The target is a NADAR family protein from Alteromonas, possibly a single domain of it. Its site is a largely helical surface, bordered by loops, where aromatic and aliphatic side chains meet a 122-residue nanobody.

Target sequence: MGEGIEEIRFYRANEKPYGAFSNLSRWPVIFEGIEYPTAEHAYQAGKARKPAVRDWILSAPSPSLVAMAAHGLYYWDIVPGWSKNKFTRMKHILIAKYTQHPELRALLDSTGDARLVESATVDNEVNRTWGEVNGKGKNMLGVLLMEVREELRQDAQSEKKRA

Starting nanobody: QVQLVESGGGLVQAGGSLRLSCAASGRTSSIFTVGWFRQAPGKERDIVAAIWISNGVPYYADSVKGRFTISRDNAKNTVYLQMNSLKPEDTAVYYCNAKLRGYGTYDGADSWGQGTQVTVSS

Folding the sequences together gives this model.
Amino acid sequence: MGEGIEEIRFYRANEKPYGAFSNLSRWPVIFEGIEYPTAEHAYQAGKARKPAVRDWILSAPSPSLVAMAAHGLYYWDIVPGWSKNKFTRMKHILIAKYTQHPELRALLDSTGDARLVESATVDNEVNRTWGEVNGKGKNMLGVLLMEVREELRQDAQSEKKRA
Amino acid sequence: QVQLVESGGGLVQAGGSLRLSCAASGRTSSIFTVGWFRQAPGKERDIVAAIWISNGVPYYADSVKGRFTISRDNAKNTVYLQMNSLKPEDTAVYYCNAKLRGYGTYDGADSWGQGTQVTVSS
Repeated sequence: MGEGIEEIRFYRANEKPYGAFSNLSRWPVIFEGIEYPTAEHAYQAGKARKPAVRDWILSAPSPSLVAMAAHGLYYWDIVPGWSKNKFTRMKHILIAKYTQHPELRALLDSTGDARLVESATVDNEVNRTWGEVNGKGKNMLGVLLMEVREELRQDAQSEKKRA
Repeated sequence: QVQLVESGGGLVQAGGSLRLSCAASGRTSSIFTVGWFRQAPGKERDIVAAIWISNGVPYYADSVKGRFTISRDNAKNTVYLQMNSLKPEDTAVYYCNAKLRGYGTYDGADSWGQGTQVTVSS
């Protein structure tokens, strides 16, 4: 029973093959009727209270700068309830990402039952929430990826039964 | 380690113009955004405008859109705020803000200038 249990750590979008699990990886996502260049763009599009602030953040030159600017938003620029609702939003975006890209769906499935970990380098509250820094953090991106992995497996079983 | 120095504030009549400057020194290559904020007496500090240093795309608060223009001169490490059609409600201390990247990410290390007073008389 112990064989096949492993941990997969990822962080930078350009790492192979698991860099694709980064929200900064350039896999376009259609979400709520809008095509975003990355999951990070789709995620951060929900954070700013004012449309003009949202549009400006999304105009950043790179996905990493989108994330950086969004992390620097002051509380009056953030939609009410974001601290709770962000996890549900992220999960829905990840379902879209892995449904819309068959090669990513296959990559996610290929991880078996391995624990997936976003292994961040800078120790701050955001990185401890979404990943781990020096082995510590909630690893919510990894948690949500593993939930999506299981849900897509169940969907595949349901699709076979209807075929 | 970035220092910001604002200049260009002063007293102006309603309908007039001022141009604020924010000169950056130190490790200026770490700056990825510059913003102008303002704080009127008894009020919280509000964002006025911001700009991406690398591509120059600006943001404006609704209250100043069409009247204020933010611009950059990367060779001089300076960001400007051109304020036209000034109103008494634009009276405030204006602050320059720079967001800095460290270790390839934003780590909460903002730099702020000392502020420059803008007073618009009716």

All structures and outcomes described here are computed predictions rather than experimental measurements. Numbering is sequential along each chain and follows no antibody scheme. Each mutant is made from, and compared with, the incumbent, the best design so far.

The predicted affinity conferred by Thr105Ile and Tyr106Gln, both in CDR3, trails that of the starting design. Thr105 rests against target Val122, and Tyr106 against target Met68, His71 and Gly72, whereas their replacements only graze the surface. Lost packing is the probable cause.

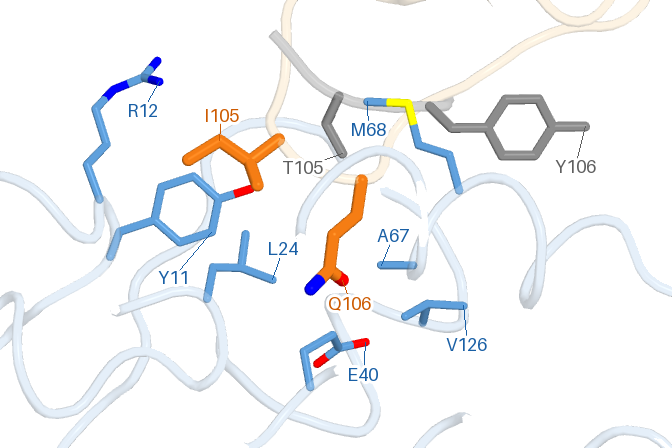
Thr105Ile and Tyr106Gln near target Tyr11, Leu24, Glu40 and Met68, with the old binder overlaid on the new pose, old side chains gray, new ones orange and target residues blue. Each close-up shows one of several predicted models, with close polar atoms joined by dashes; a bond that most other predictions lack is treated as absent in the text.

The reading on Trp52Met with Tyr106Gly is a large predicted loss in affinity. In CDR2, Trp52 lies against target Trp56, Ile57, Ala60, Pro61, Leu65 and Ala69, and hydrogen-bonds to Ser59 and the Trp56 backbone. The mutant cannot be placed reliably, plausibly because CDR2 and CDR3 both lose an aromatic anchor.

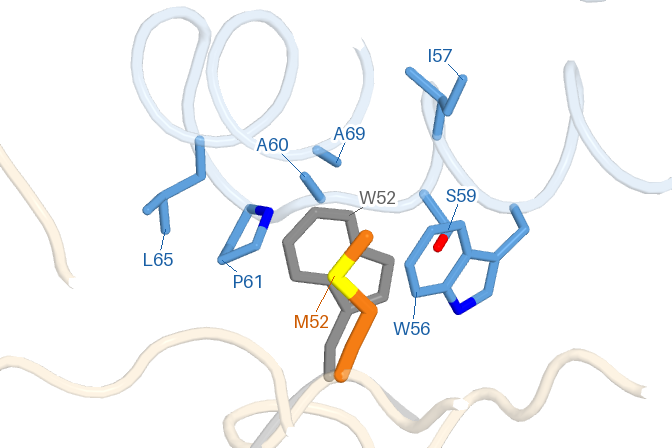
Trp52Met with target Trp56, Ser59, Pro61 and Leu65.

Binding is next evaluated for Thr33Gln and Tyr59Phe, which are predicted to hurt it. CDR1 position 33 still meets target Trp56, while CDR2 position 59 keeps target Ala52 and Trp56 but loses Val53. Binder Trp52 and Asn55 also give up contacts, suggesting a loosened CDR2 that gains elsewhere do not offset.

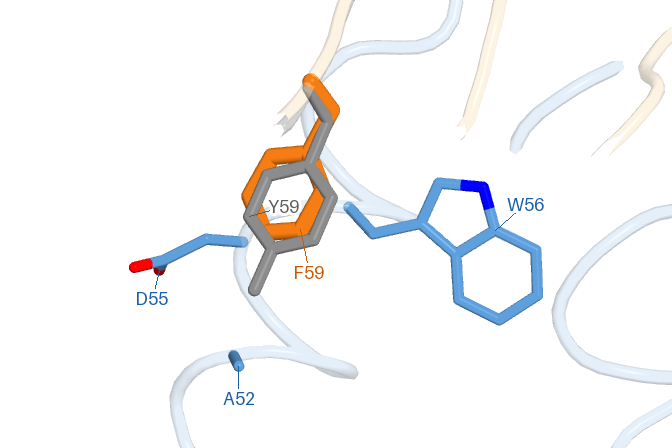
Tyr59Phe near target Ala52, Asp55 and Trp56, with the old binder overlaid on the new pose.

The expected effect of Trp52Gln with Arg101Ile is much weaker binding, and no dependable pose emerges. Because CDR3 Arg101 only brushes target Leu65 and Met68, removal of the well-packed indole is the likelier cause, although the substitutions are not separated.

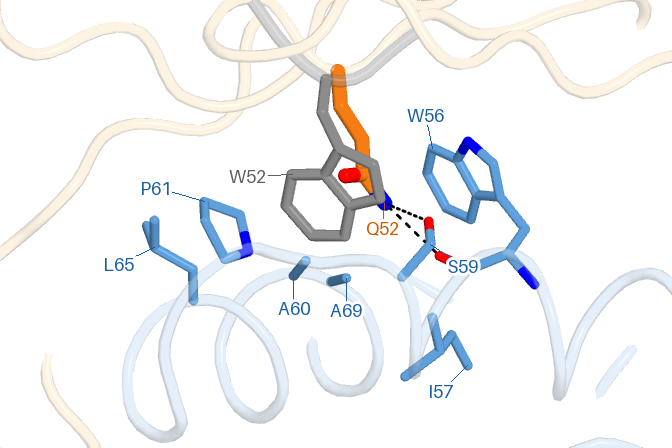
Trp52Gln with target Trp56, Ile57, Ala60 and Ala69.

Val57Thr and Arg101Phe render the binder far less potent in predicted binding, and its position becomes uncertain. CDR2 Val57 hydrogen-bonds to target Trp56 through its backbone, which threonine could also do, and binder Arg101 has little contact to lose. The contacts do not explain this result.

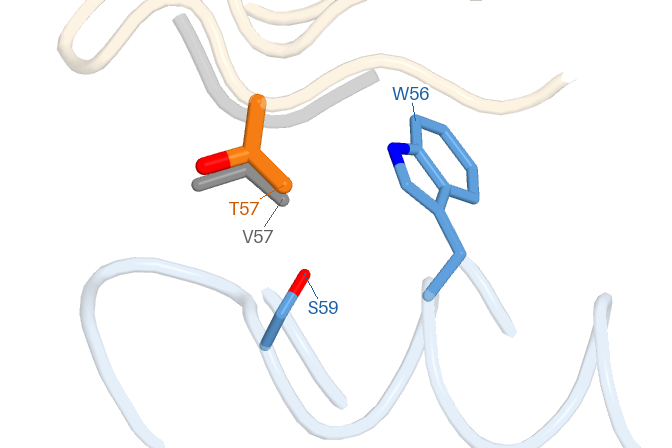
Val57Thr with target Trp56 and Ser59.

Thr33Tyr with Tyr103Leu is roughly neutral for modelled binding. Tyr33 keeps target Trp56 and reaches Ala69, while CDR3 position 103 loses a glancing contact with target Val122. Elsewhere, binder Asp107 gains a hydrogen bond to target Asn124, but binder Lys99 leaves target Gly72. Such gains and losses may cancel, and the incumbent stays.

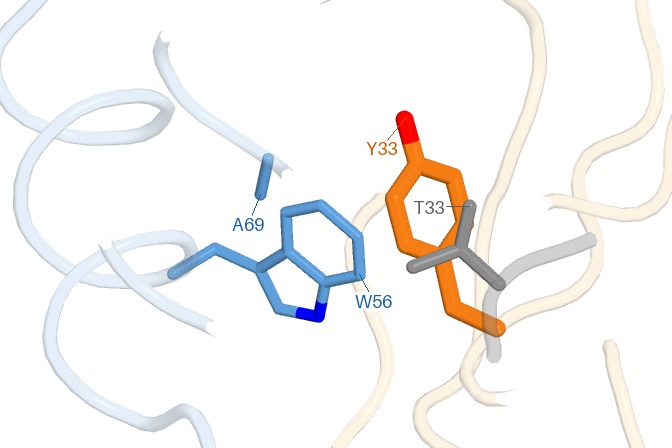
Thr33Tyr with target Trp56 and Ala69.

The computed affinity conferred by Arg101Leu and Gly102Ile about equals that of the incumbent. Leu101 settles on target Leu65 and Met68, a reasonable hydrophobic match, while Ile102 finds no steady partner. Binder Lys99 and Asp110 lose their hydrogen bonds to target Gly72 and Tyr74, perhaps offsetting the packing. Neither substitution is kept.

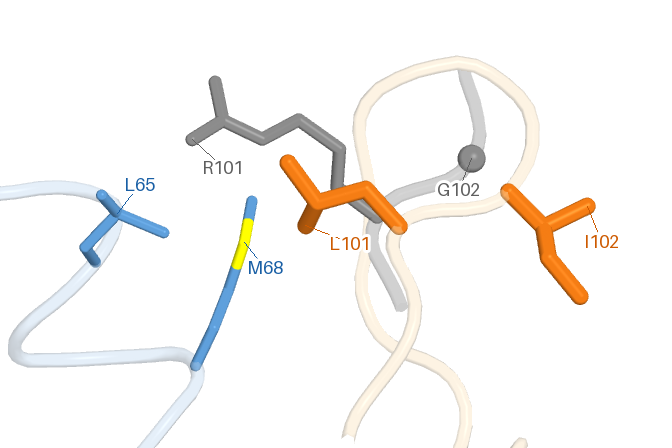
Arg101Leu and Gly102Ile with target Leu65 and Met68.

For Gly104Val with Tyr106Phe, the prediction reads as a loss in affinity. Position 104 gives up its faint contact with target Met68, and Phe106 retains target Met68 but not His71 or Gly72. Either the missing hydroxyl or the loss of a flexible glycine could unsettle CDR3.

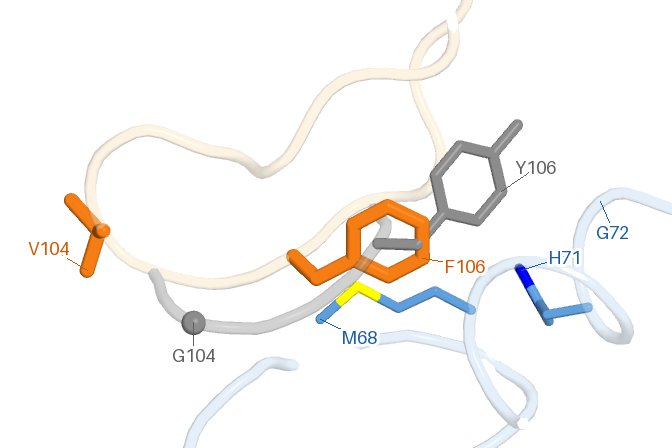
Gly104Val and Tyr106Phe with target Met68, His71 and Gly72.

Evaluated together, Tyr59Leu and Asp110Glu help predicted binding, and this mutant replaces the starting design as incumbent. Leu59 covers target Ala52, Val53 and Trp56 as tyrosine does, and CDR3 Glu110 preserves the hydrogen bond to target Tyr74, while binder Lys99 leaves target Gly72. Leucine may suit the nonpolar patch, or glutamate may reach more comfortably, but the contacts alone do not account for the gain.

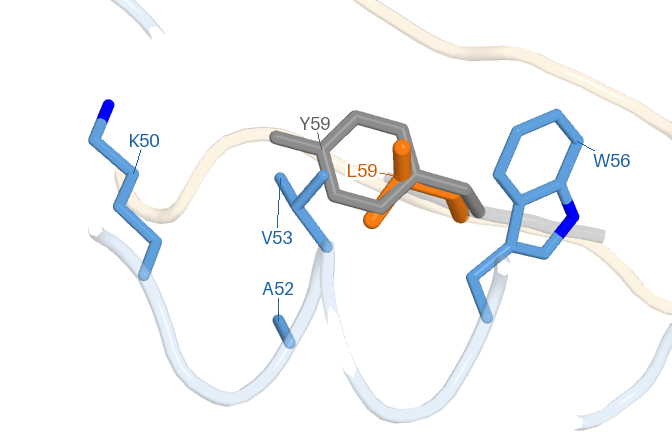
Tyr59Leu with target Ala52, Val53 and Trp56.

The expected effect of Leu59Tyr with Tyr106Thr is that binding gets much weaker. The restored Tyr59 meets the same target residues as leucine, whereas Thr106 loses the tyrosine's packing against target His71 and has no stable contact. Shortening side chain 106 probably matters, though the reversion may contribute.

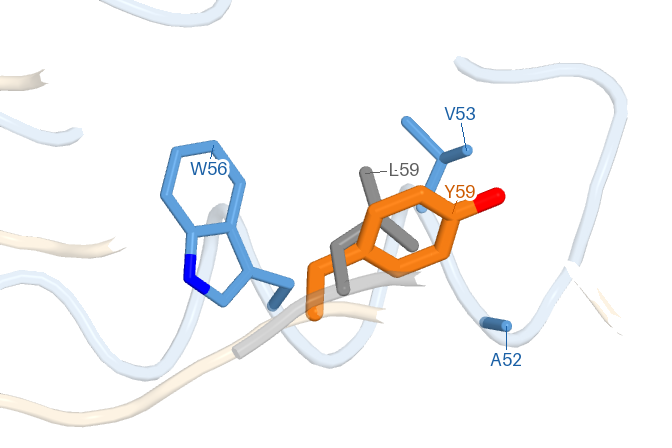
Leu59Tyr with target Ala52, Val53 and Trp56.

Tyr103Ser and Gly108Tyr render the binder more potent in modelled binding, and both are carried forward. Neither position has a steady contact in the preceding incumbent. Tyr108 now lies against target His71 and Gly72, Ser103 skims target Val122, and binder Asp107 hydrogen-bonds to target Asn124. The added ring plausibly covers surface that glycine cannot, while the serine may let CDR3 resettle.

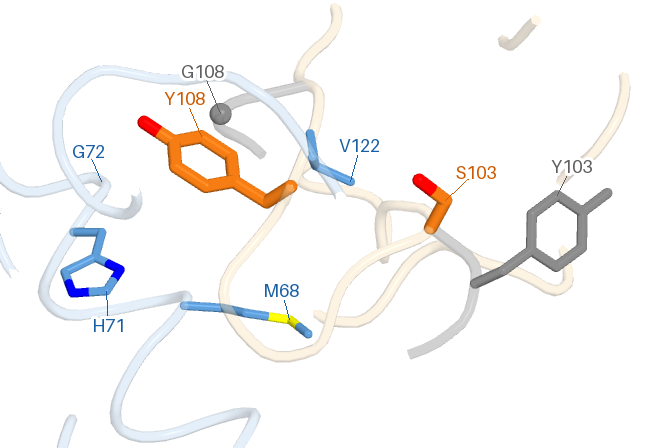
Tyr103Ser and Gly108Tyr near target His71, Gly72 and Val122, with the old binder overlaid on the new pose.

Phe32Trp with Ser54Val is predicted to be unfavorable for binding. In CDR1, Trp32 keeps target Leu65 and Met68 and adds Ala69, and in CDR2, Val54 turns a light touch on target Pro61 into packing. These added contacts do not explain the loss, though the extra bulk may carry a cost.

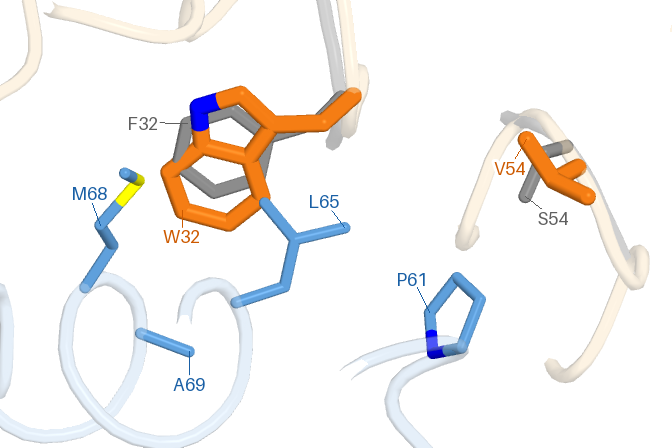
Phe32Trp and Ser54Val with target Pro61, Leu65, Met68 and Ala69.

The predicted affinity conferred by Thr105Asn and Tyr106Lys exceeds that of the incumbent, and both are kept. CDR3 contacts have already shifted by this stage, with Thr105 on target Tyr11 and Leu24, and Tyr106 hydrogen-bonded to target Glu118. Asn105 retains the threonine's contacts and adds hydrogen bonds from its side chain to target Tyr11 and from its backbone to target Ser64. Lys106 gives up target Tyr11 and His71, still lies along Leu24 and Ala67, and forms a salt bridge with Glu118. The backbone of binder Ser103 also bonds to target Arg12. Better polar and charge complementarity probably underlies the joint gain.

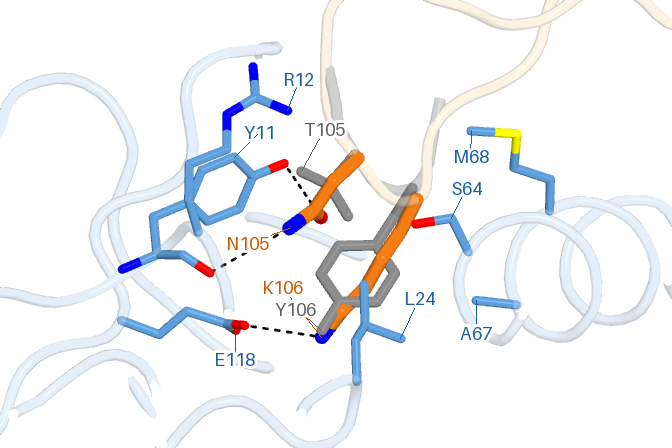
Thr105Asn and Tyr106Lys with target Tyr11, Leu24, Ser64 and Glu118.

The reading on Trp52Met with Ser103Ala is a large loss in computed affinity. Met52 keeps only target Trp56 and Ala60 and lacks the tryptophan's hydrogen bonds. Ala103 loses the backbone bond to target Arg12. New contacts from binder Phe32 and Lys106 appear not to compensate, consistent with a need for the broad indole ring.

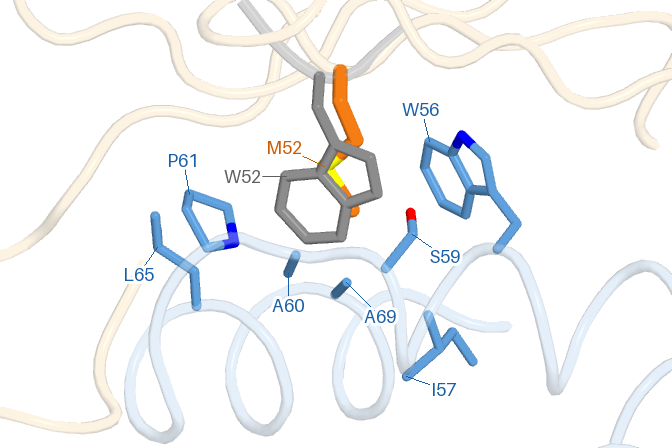
Trp52Met with target Trp56, Ser59, Ala60 and Pro61.

Binding is evaluated for Ser54Thr and Gly104His, which hurt it in the prediction. Position 54 remains at the fringe of target Pro61. His104 replaces glancing contacts with a hydrogen bond to target Thr121 and packing on Val122, but binder Ser103 and Asn105 lose hydrogen bonds to target Arg12 and Tyr11. Glycine may permit the loop shape those bonds require.

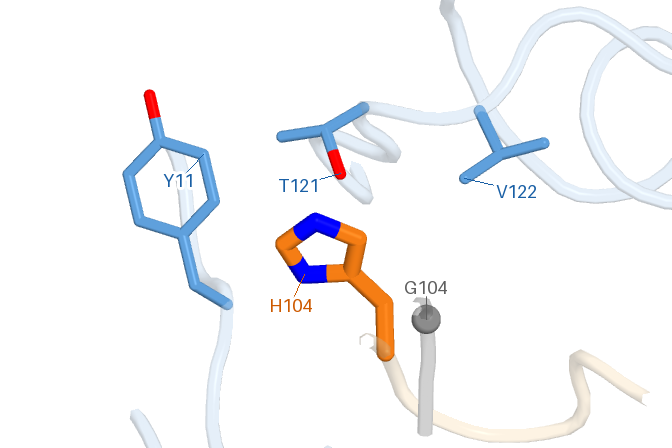
Gly104His with target Tyr11, Thr121 and Val122.

The best design overall carries Tyr59Leu, Tyr103Ser, Thr105Asn, Tyr106Lys, Gly108Tyr and Asp110Glu. It is predicted to bind far better than the start, with a confidently modelled interface.

Final nanobody: QVQLVESGGGLVQAGGSLRLSCAASGRTSSIFTVGWFRQAPGKERDIVAAIWISNGVPLYADSVKGRFTISRDNAKNTVYLQMNSLKPEDTAVYYCNAKLRGSGNKDYAESWGQGTQVTVSS

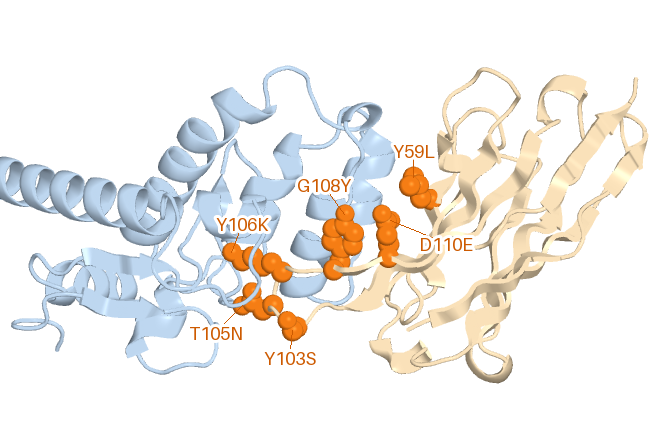
The final complex, with the target pale blue, the binder pale orange and side chains that differ from the start as orange spheres.

The predictions favor a hydrophobic anchor flanked by a polar CDR3, although paired substitutions leave each residue's role an inference. Binder Trp52 supplies the anchor between target Trp56 and Ala69, supported by phenylalanine at binder position 32 and leucine at 59. In CDR3, they favor a small residue at 103, glycine at 104, an amide at 105 for target Tyr11, a positive charge at 106 for target Glu118, an aromatic ring at 108 for target His71 and Gly72, and carboxylates at 107 and 110 for target Asn124 and Tyr74. They disfavor replacing binder Trp52, adding bulk at 32, 54 or 104, combining Val57Thr with Arg101Phe, and exchanging Tyr106 for a residue that sheds its packing without gaining a polar partner.